The target was a Streptomyces protein of the 2'-5' RNA ligase family, with the sequence: MTEQLSARQDGPAEEDGWGDRAGDTALTIPLPALDPLVTTGIRAHATVLYPFLPLVRVRPGSADPDGADTTLRALFASHAPFTLRFAAFREEPGVLFLAPEPPGPLAALTDAVRARWPEAVPYRGIFGPEGLDPHVTVAHGEEFGAVRARLAPALPVACHVTGVRLIVHDGHTWRDRLTYRLGGPARLR

The starting binder was a 122-residue nanobody (VHH), numbered sequentially along its chain: EVQLVESGGGLVQAGGSLRLFCAASGFSISNYFMAWLRQAPGKRREWVAMINMGGYTTYADSVKDRFTISRDNAKNTVSLQMNSLKPEDTAIYFCAALLWLGLIFSFDYTHWGQGTQVTVSS

Predicted starting complex, target first:
Amino acid sequence: MTEQLSARQDGPAEEDGWGDRAGDTALTIPLPALDPLVTTGIRAHATVLYPFLPLVRVRPGSADPDGADTTLRALFASHAPFTLRFAAFREEPGVLFLAPEPPGPLAALTDAVRARWPEAVPYRGIFGPEGLDPHVTVAHGEEFGAVRARLAPALPVACHVTGVRLIVHDGHTWRDRLTYRLGGPARLR
Amino acid sequence: EVQLVESGGGLVQAGGSLRLFCAASGFSISNYFMAWLRQAPGKRREWVAMINMGGYTTYADSVKDRFTISRDNAKNTVSLQMNSLKPEDTAIYFCAALLWLGLIFSFDYTHWGQGTQVTVSS
Repeated sequence: MTEQLSARQDGPAEEDGWGDRAGDTALTIPLPALDPLVTTGIRAHATVLYPFLPLVRVRPGSADPDGADTTLRALFASHAPFTLRFAAFREEPGVLFLAPEPPGPLAALTDAVRARWPEAVPYRGIFGPEGLDPHVTVAHGEEFGAVRARLAPALPVACHVTGVRLIVHDGHTWRDRLTYRLGGPARLR
Repeated sequence: EVQLVESGGGLVQAGGSLRLFCAASGFSISNYFMAWLRQAPGKRREWVAMINMGGYTTYADSVKDRFTISRDNAKNTVSLQMNSLKPEDTAIYFCAALLWLGLIFSFDYTHWGQGTQVTVSS
């Protein structure tokens, strides 16, 4: 099943060279319970790593000795499913977002992927080498008072995470490619 | 009235340097990503350099280590220092303000300049 993650499906696509190109990939966690809170035109998600490796290095059956698809399957299978809570809006200049509680399980997925593929620099470096803390973007703009007041009654929201989605850019929009299941041991003793 | 005005372009020999300036009026650049883009004849417009509100920078591979973007929020200006210029750097260079944070792939360029021509002779 292919699921699109795009705000500008029919507009001028990435003509400026910064934008995403056919064959670019990312690792994301869809969070559909948060979709009603997101005003960006993109479905709610948390990012594990964007951009990730080019599709030619990831797709199953590659002769690449690196075996990125196989490595990702093993890597994510070694992490347990987890629940994220989103209870309060946060702001930075230009953005309204939600921070997951606890942030650690999501951060651990990013750390594991980055340790294996350090060449995949978060956000192409525009936020520094470490990228950003785990978050879900809600809105862009300069003032958020009205948006926060309108959306606040929907919080808190809990999301149960069982997998990480590989998305692939087709030259115009992001499309779902596949999902890597989490599968580590249950937290209970 | 909202404007971005580029200056500092011109003709330069290969190996030379130029500094481009971009002055903003009618709005504050403080809350914007600022970028330089370029368009050579017969080619697509391409991103060259970007700087976030906090001063972190990123560059296209073709200009990395040769170009430096900087911003001065108090003066409402952005600059692009271009060193070791090559004929391939010949283009119209545009300054842009982008209202984007945290999205993985799309920019809406909110404001654009008219561009300044840079020509690098061999």

The site comprised target loops bearing Trp18, Tyr50 and Arg124 to Gly128, together with strand residues such as His140. At the start, binder CDR1 and CDR2 met target Ile126 and Phe127, while CDR3 reached target Arg8, Ile42, Tyr50 and His140. All structures and binding effects described here, however plausible, were computed rather than measured.

For the Phe105→Ile design, predicted affinity held roughly steady. This CDR3 residue still lay against target Tyr50 and added a backbone hydrogen bond to it, while binder Tyr32 lost its hydrogen bond to target Glu142. The starting binder remained the parent sequence, the best so far and the basis for the next edit.

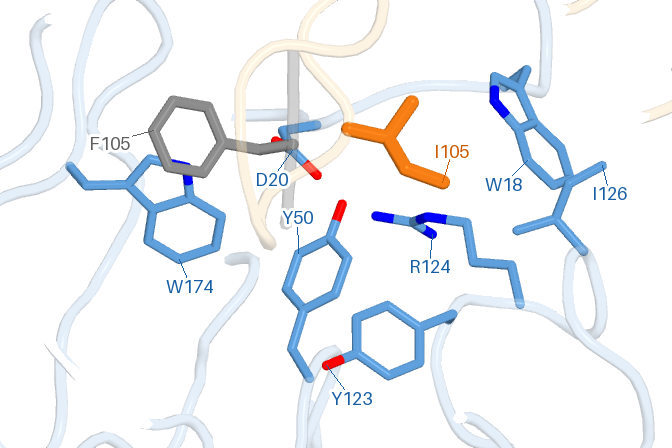
Phe105→Ile near target Trp18, Tyr50 and Arg124, with the old side chain gray, the new one orange and target residues blue. Each close-up shows one of several predicted models, with close polar atoms joined by dashes; only those that persist from model to model count as bonds in the text.

With Ile51→Glu in CDR2, the binding prediction was essentially unchanged, and the edit was not kept. Isoleucine had only grazed target Ile126, and glutamate made no lasting contact.

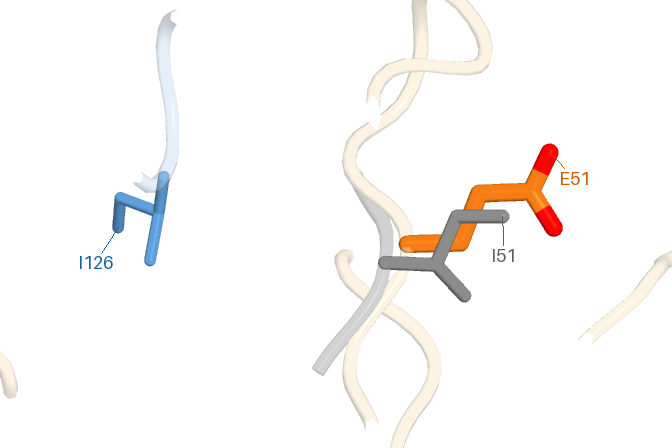
Ile51→Glu beside target Ile126.

When the binder carried Asp108→Lys, its predicted affinity rose. The CDR3 aspartate had formed a salt bridge with target Arg8, whereas lysine had no stable partner. The binder shifted, bringing its Thr58, Leu103 and Trp112 against target Arg124, Thr137 and Arg8, respectively, and giving up contacts with target Glu142 and Pro93. The benefit may therefore have come from repositioning. This design became the parent sequence.

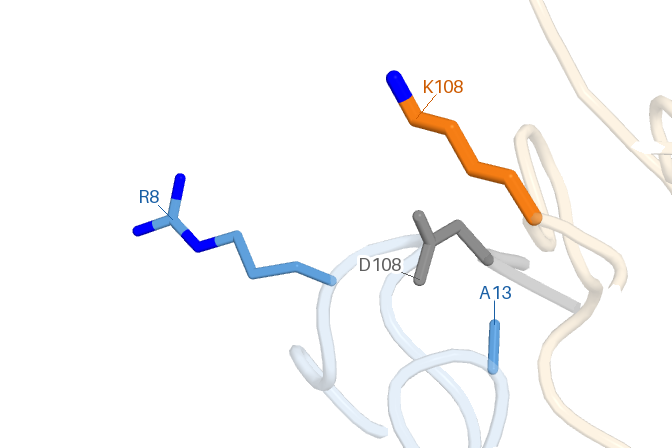
Asp108→Lys near target Arg8 and Ala13.

Between the parent sequence and the Asn52→Ile design, the better predicted binder was the parent, by far. In CDR2, asparagine had rested on target Ile126 and hydrogen-bonded to its backbone; the variant could not be placed reliably. An isoleucine side chain cannot make that bond, which may explain the loss.

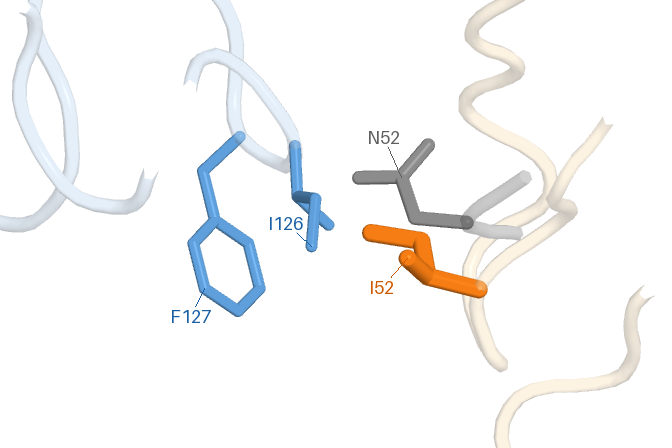
Asn52→Ile near target Ile126 and Phe127.

Ile104→Thr was classed as strongly affinity-reducing in the prediction. The CDR3 isoleucine had nestled against target Tyr50 and Trp174, and no dependable binding geometry emerged with threonine. A smaller, polar side chain probably suited these aromatic neighbors poorly.

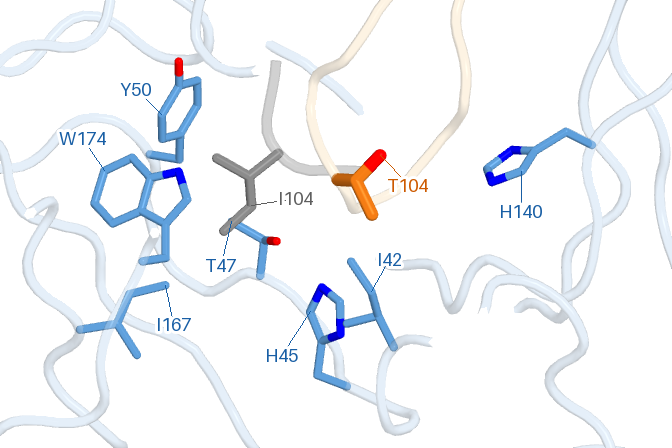
Ile104→Thr, laid onto the parent's pose, near target Thr47, Tyr50 and Trp174.

With Phe33→Val, modelled affinity was greatly lowered relative to the parent sequence. The CDR1 phenylalanine had spanned target Ile126 and Phe127, but valine reached only Ile126. The binder moved and lost packing against target Arg124, Thr137 and Arg8, suggesting that the ring helped set its orientation.

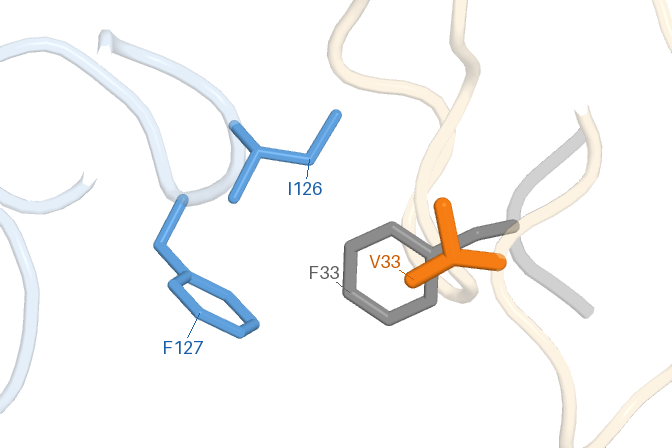
Phe33→Val beside target Ile126 and Phe127.

For the Trp100→Gln design, computed affinity stayed about level. The CDR3 tryptophan had covered target Phe127 and Leu132; glutamate met target His140 instead. In the shifted complex, binder Leu101 left target His140 for Trp18 and Phe127, perhaps compensating for the missing ring. The parent sequence was retained.

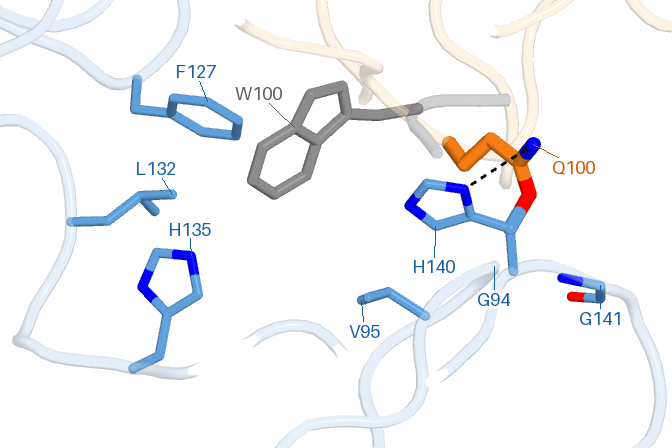
Trp100→Gln near target Phe127, Leu132 and His140.

The prediction for Thr58→Trp was much weaker binding than that of the parent sequence. This CDR2 threonine had hydrogen-bonded to the backbone of target Arg124 and pressed against both that residue and target Ile126. The variant yielded no trustworthy complex, possibly because an indole was too bulky for so close an approach.

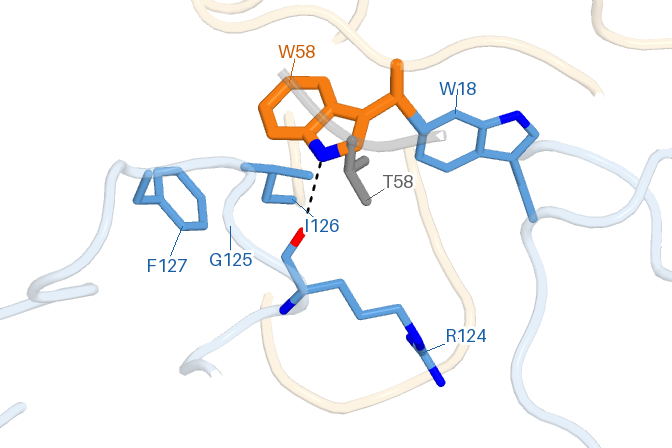
Thr58→Trp near target Trp18, Arg124 and Ile126.

When the binder carried Ile51→Leu, its expected affinity fell sharply, and its placement on the target became uncertain. The marginal contact between isoleucine and target Ile126 did not explain this, particularly as glutamate had been tolerated.

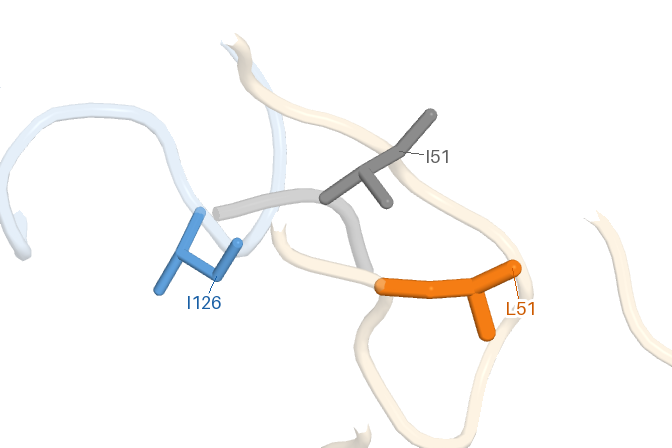
Ile51→Leu beside target Ile126.

Of the parent sequence and the Phe105→Val design, the parent was predicted to bind better. Its phenylalanine touched target Trp18, Tyr50 and Arg124. Valine held none of these contacts and lacked the backbone hydrogen bond seen with isoleucine. The binder also shifted, and its Gly102 lost a backbone hydrogen bond to target Thr137.

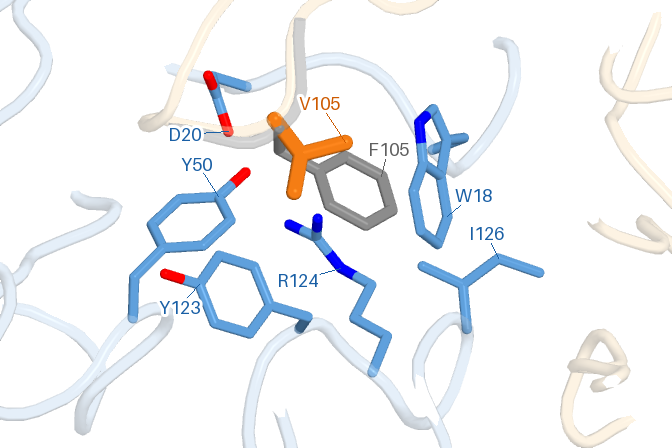
Phe105→Val near target Trp18, Tyr50 and Arg124.

Phe105→Gly was predicted to be affinity-enhancing. Glycine gave up the ring's packing but made a backbone hydrogen bond to target Tyr50. Binder Ile104 gained contact with target Thr47, while binder Trp112 left target Arg8. Isoleucine had made the same bond without benefit in the starting background, so glycine's flexibility or small size may also have mattered. This design became the parent sequence.

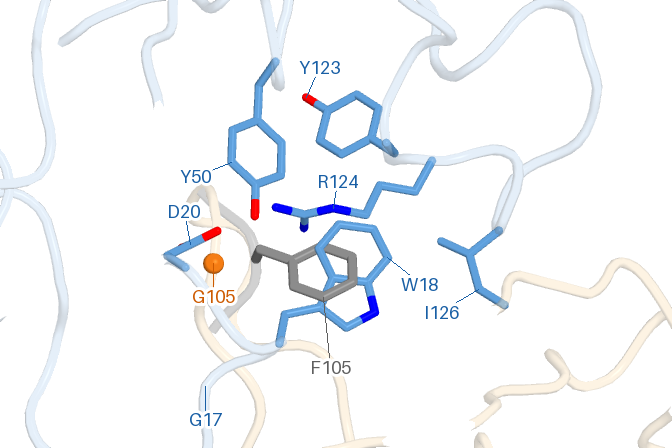
Phe105→Gly near target Trp18, Tyr50 and Arg124.

With Ile104→Val, predicted affinity was lowered relative to the new parent sequence. Valine kept target Tyr50 and Trp174 but no longer reached target Thr47, and the binder shifted. Being one carbon smaller, it probably filled the space less well.

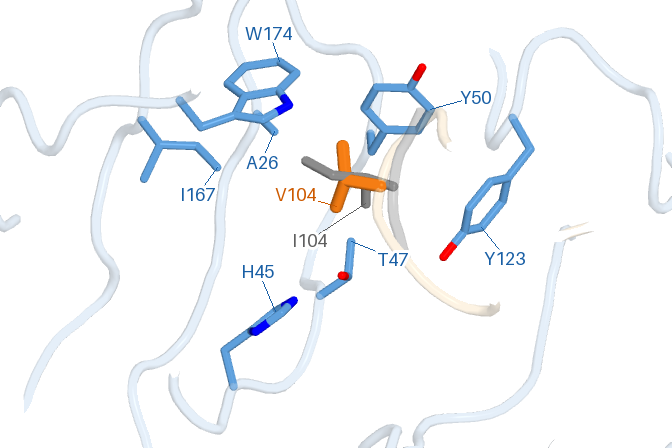
Ile104→Val among target Thr47, Tyr50 and Trp174.

For the Trp100→Ser design, modelled affinity declined. Packing against target Phe127 and Leu132 gave way to hydrogen bonds with target His140 and the backbone of target Gly94. As the complex rearranged, binder Leu101 and Leu103 left target His140 and Thr137, respectively. Since glutamine had been tolerated in an earlier parent, serine's small size seemed a likelier cause than its polarity.

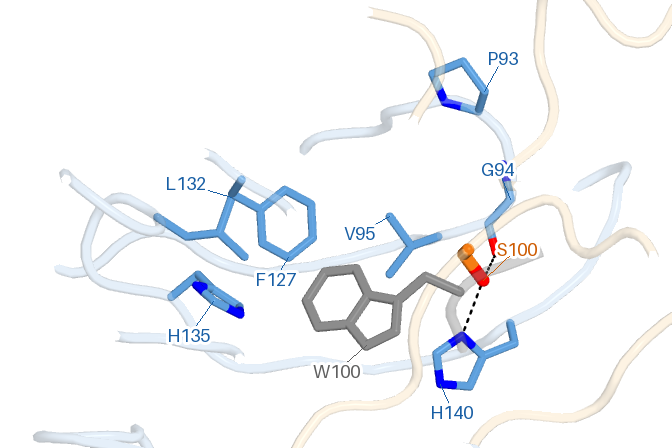
Trp100→Ser near target Gly94, Phe127, Leu132 and His140.

The prediction for Phe107→Gly was greatly weakened binding. The CDR3 ring had leaned on target Trp18, and glycine offered no replacement. Binder Tyr56 also lost target Ile126 and Pro129, and binder Thr58 lost its packing with target Arg124, suggesting that the ring indirectly supported CDR2.

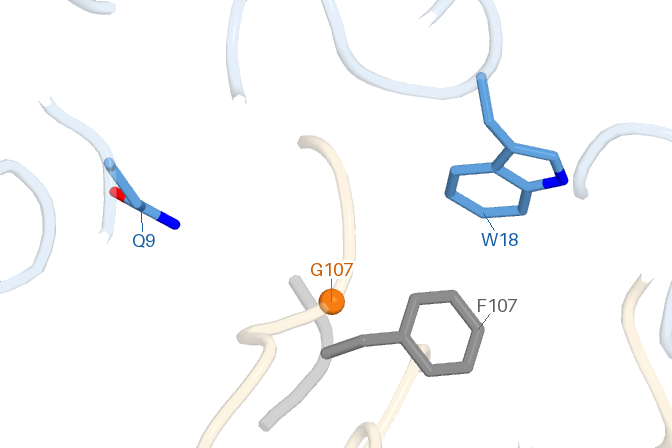
Phe107→Gly near target Gln9 and Trp18.

When the binder carried Thr58→Tyr, its computed affinity fell. Tyrosine still touched target Trp18 and Arg124 but lost both the hydrogen bond to the Arg124 backbone and contact with target Ile126. Binder Asn52 also lost its packing there as the complex shifted. As with tryptophan, a large ring appeared a poor substitute for a compact, hydroxyl-bearing side chain.

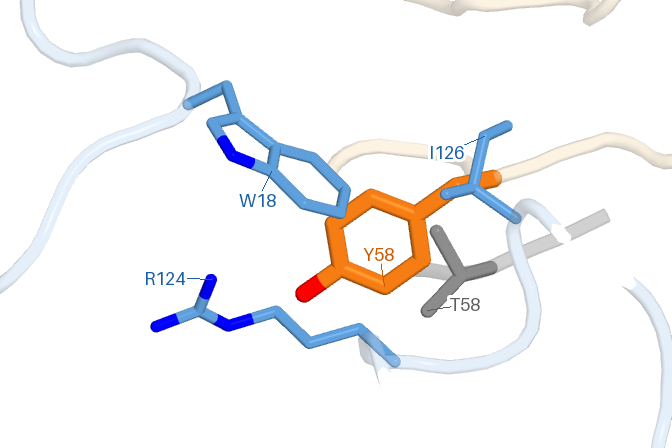
Thr58→Tyr near target Trp18, Arg124 and Ile126.

Between the parent sequence and the Ile104→Leu design, the better predicted binder was the variant, by far. Leucine kept target Tyr50 and Trp174 while losing target Thr47. Elsewhere, binder Trp100 gained target Phe97 and Tyr123, and binder Trp47 gained target Gly17. Valine had produced similar changes except for the Phe97 contact, so leucine's retained bulk, branching farther from the backbone, may have seated CDR3 better. This design became the parent sequence.

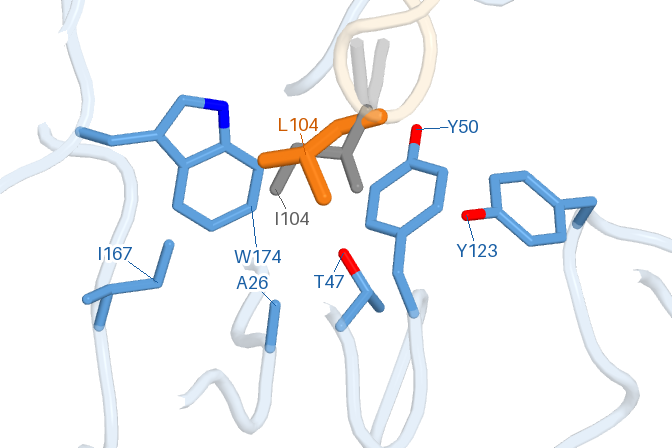
Ile104→Leu among target Thr47, Tyr50, Tyr123 and Trp174.

Leu103→Asn was classed as roughly affinity-neutral in the prediction. The CDR3 leucine had contacted target Thr40, Ile42 and Thr137. In a shifted complex, asparagine kept Ile42 and hydrogen-bonded to target His45, perhaps offsetting the lost packing. The edit was not carried forward.

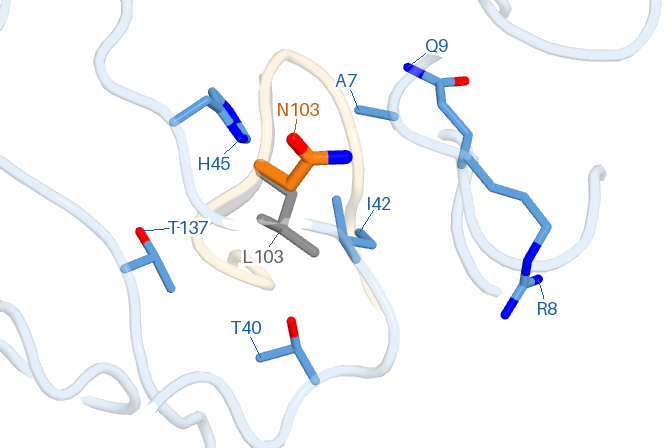
Leu103→Asn near target Thr40, Ile42, His45 and Thr137.

The best design overall was Ile104→Leu/Phe105→Gly/Asp108→Lys, which had a confidently modelled interface and was predicted to bind far better than the start: EVQLVESGGGLVQAGGSLRLFCAASGFSISNYFMAWLRQAPGKRREWVAMINMGGYTTYADSVKDRFTISRDNAKNTVSLQMNSLKPEDTAIYFCAALLWLGLLGSFKYTHWGQGTQVTVSS

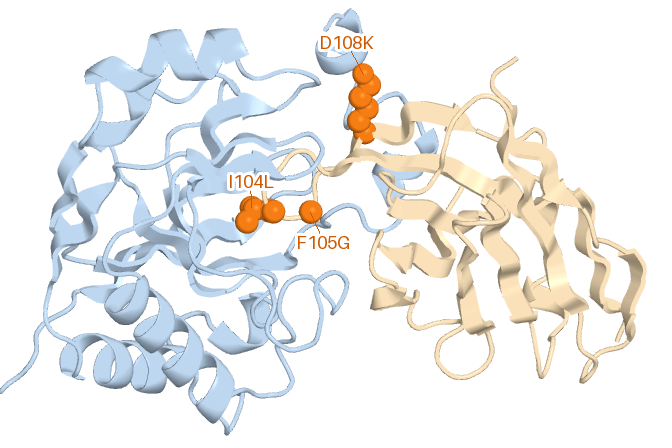
The final complex, with the target pale blue, the binder pale orange and the side chains differing from the start as orange spheres.

Overall, the predictions favored a binder that held the target's Arg124 to Phe127 loop with an aromatic residue at position 33 and compact hydrogen-bonding side chains, Asn52 and Thr58. In binder CDR3, they favored leucine at 104 against target Tyr50 and Trp174, glycine at 105 with its backbone bonded to target Tyr50, phenylalanine at 107 against target Trp18, and lysine over aspartate at 108. Binder positions 100 and 103 accepted glutamine and asparagine, respectively, without gain. The predictions argued against removing the binder's rings at 33 or 107, or placing large aromatics at 58, isoleucine at 52, leucine at 51, serine at 100, valine or threonine at 104, or valine at 105.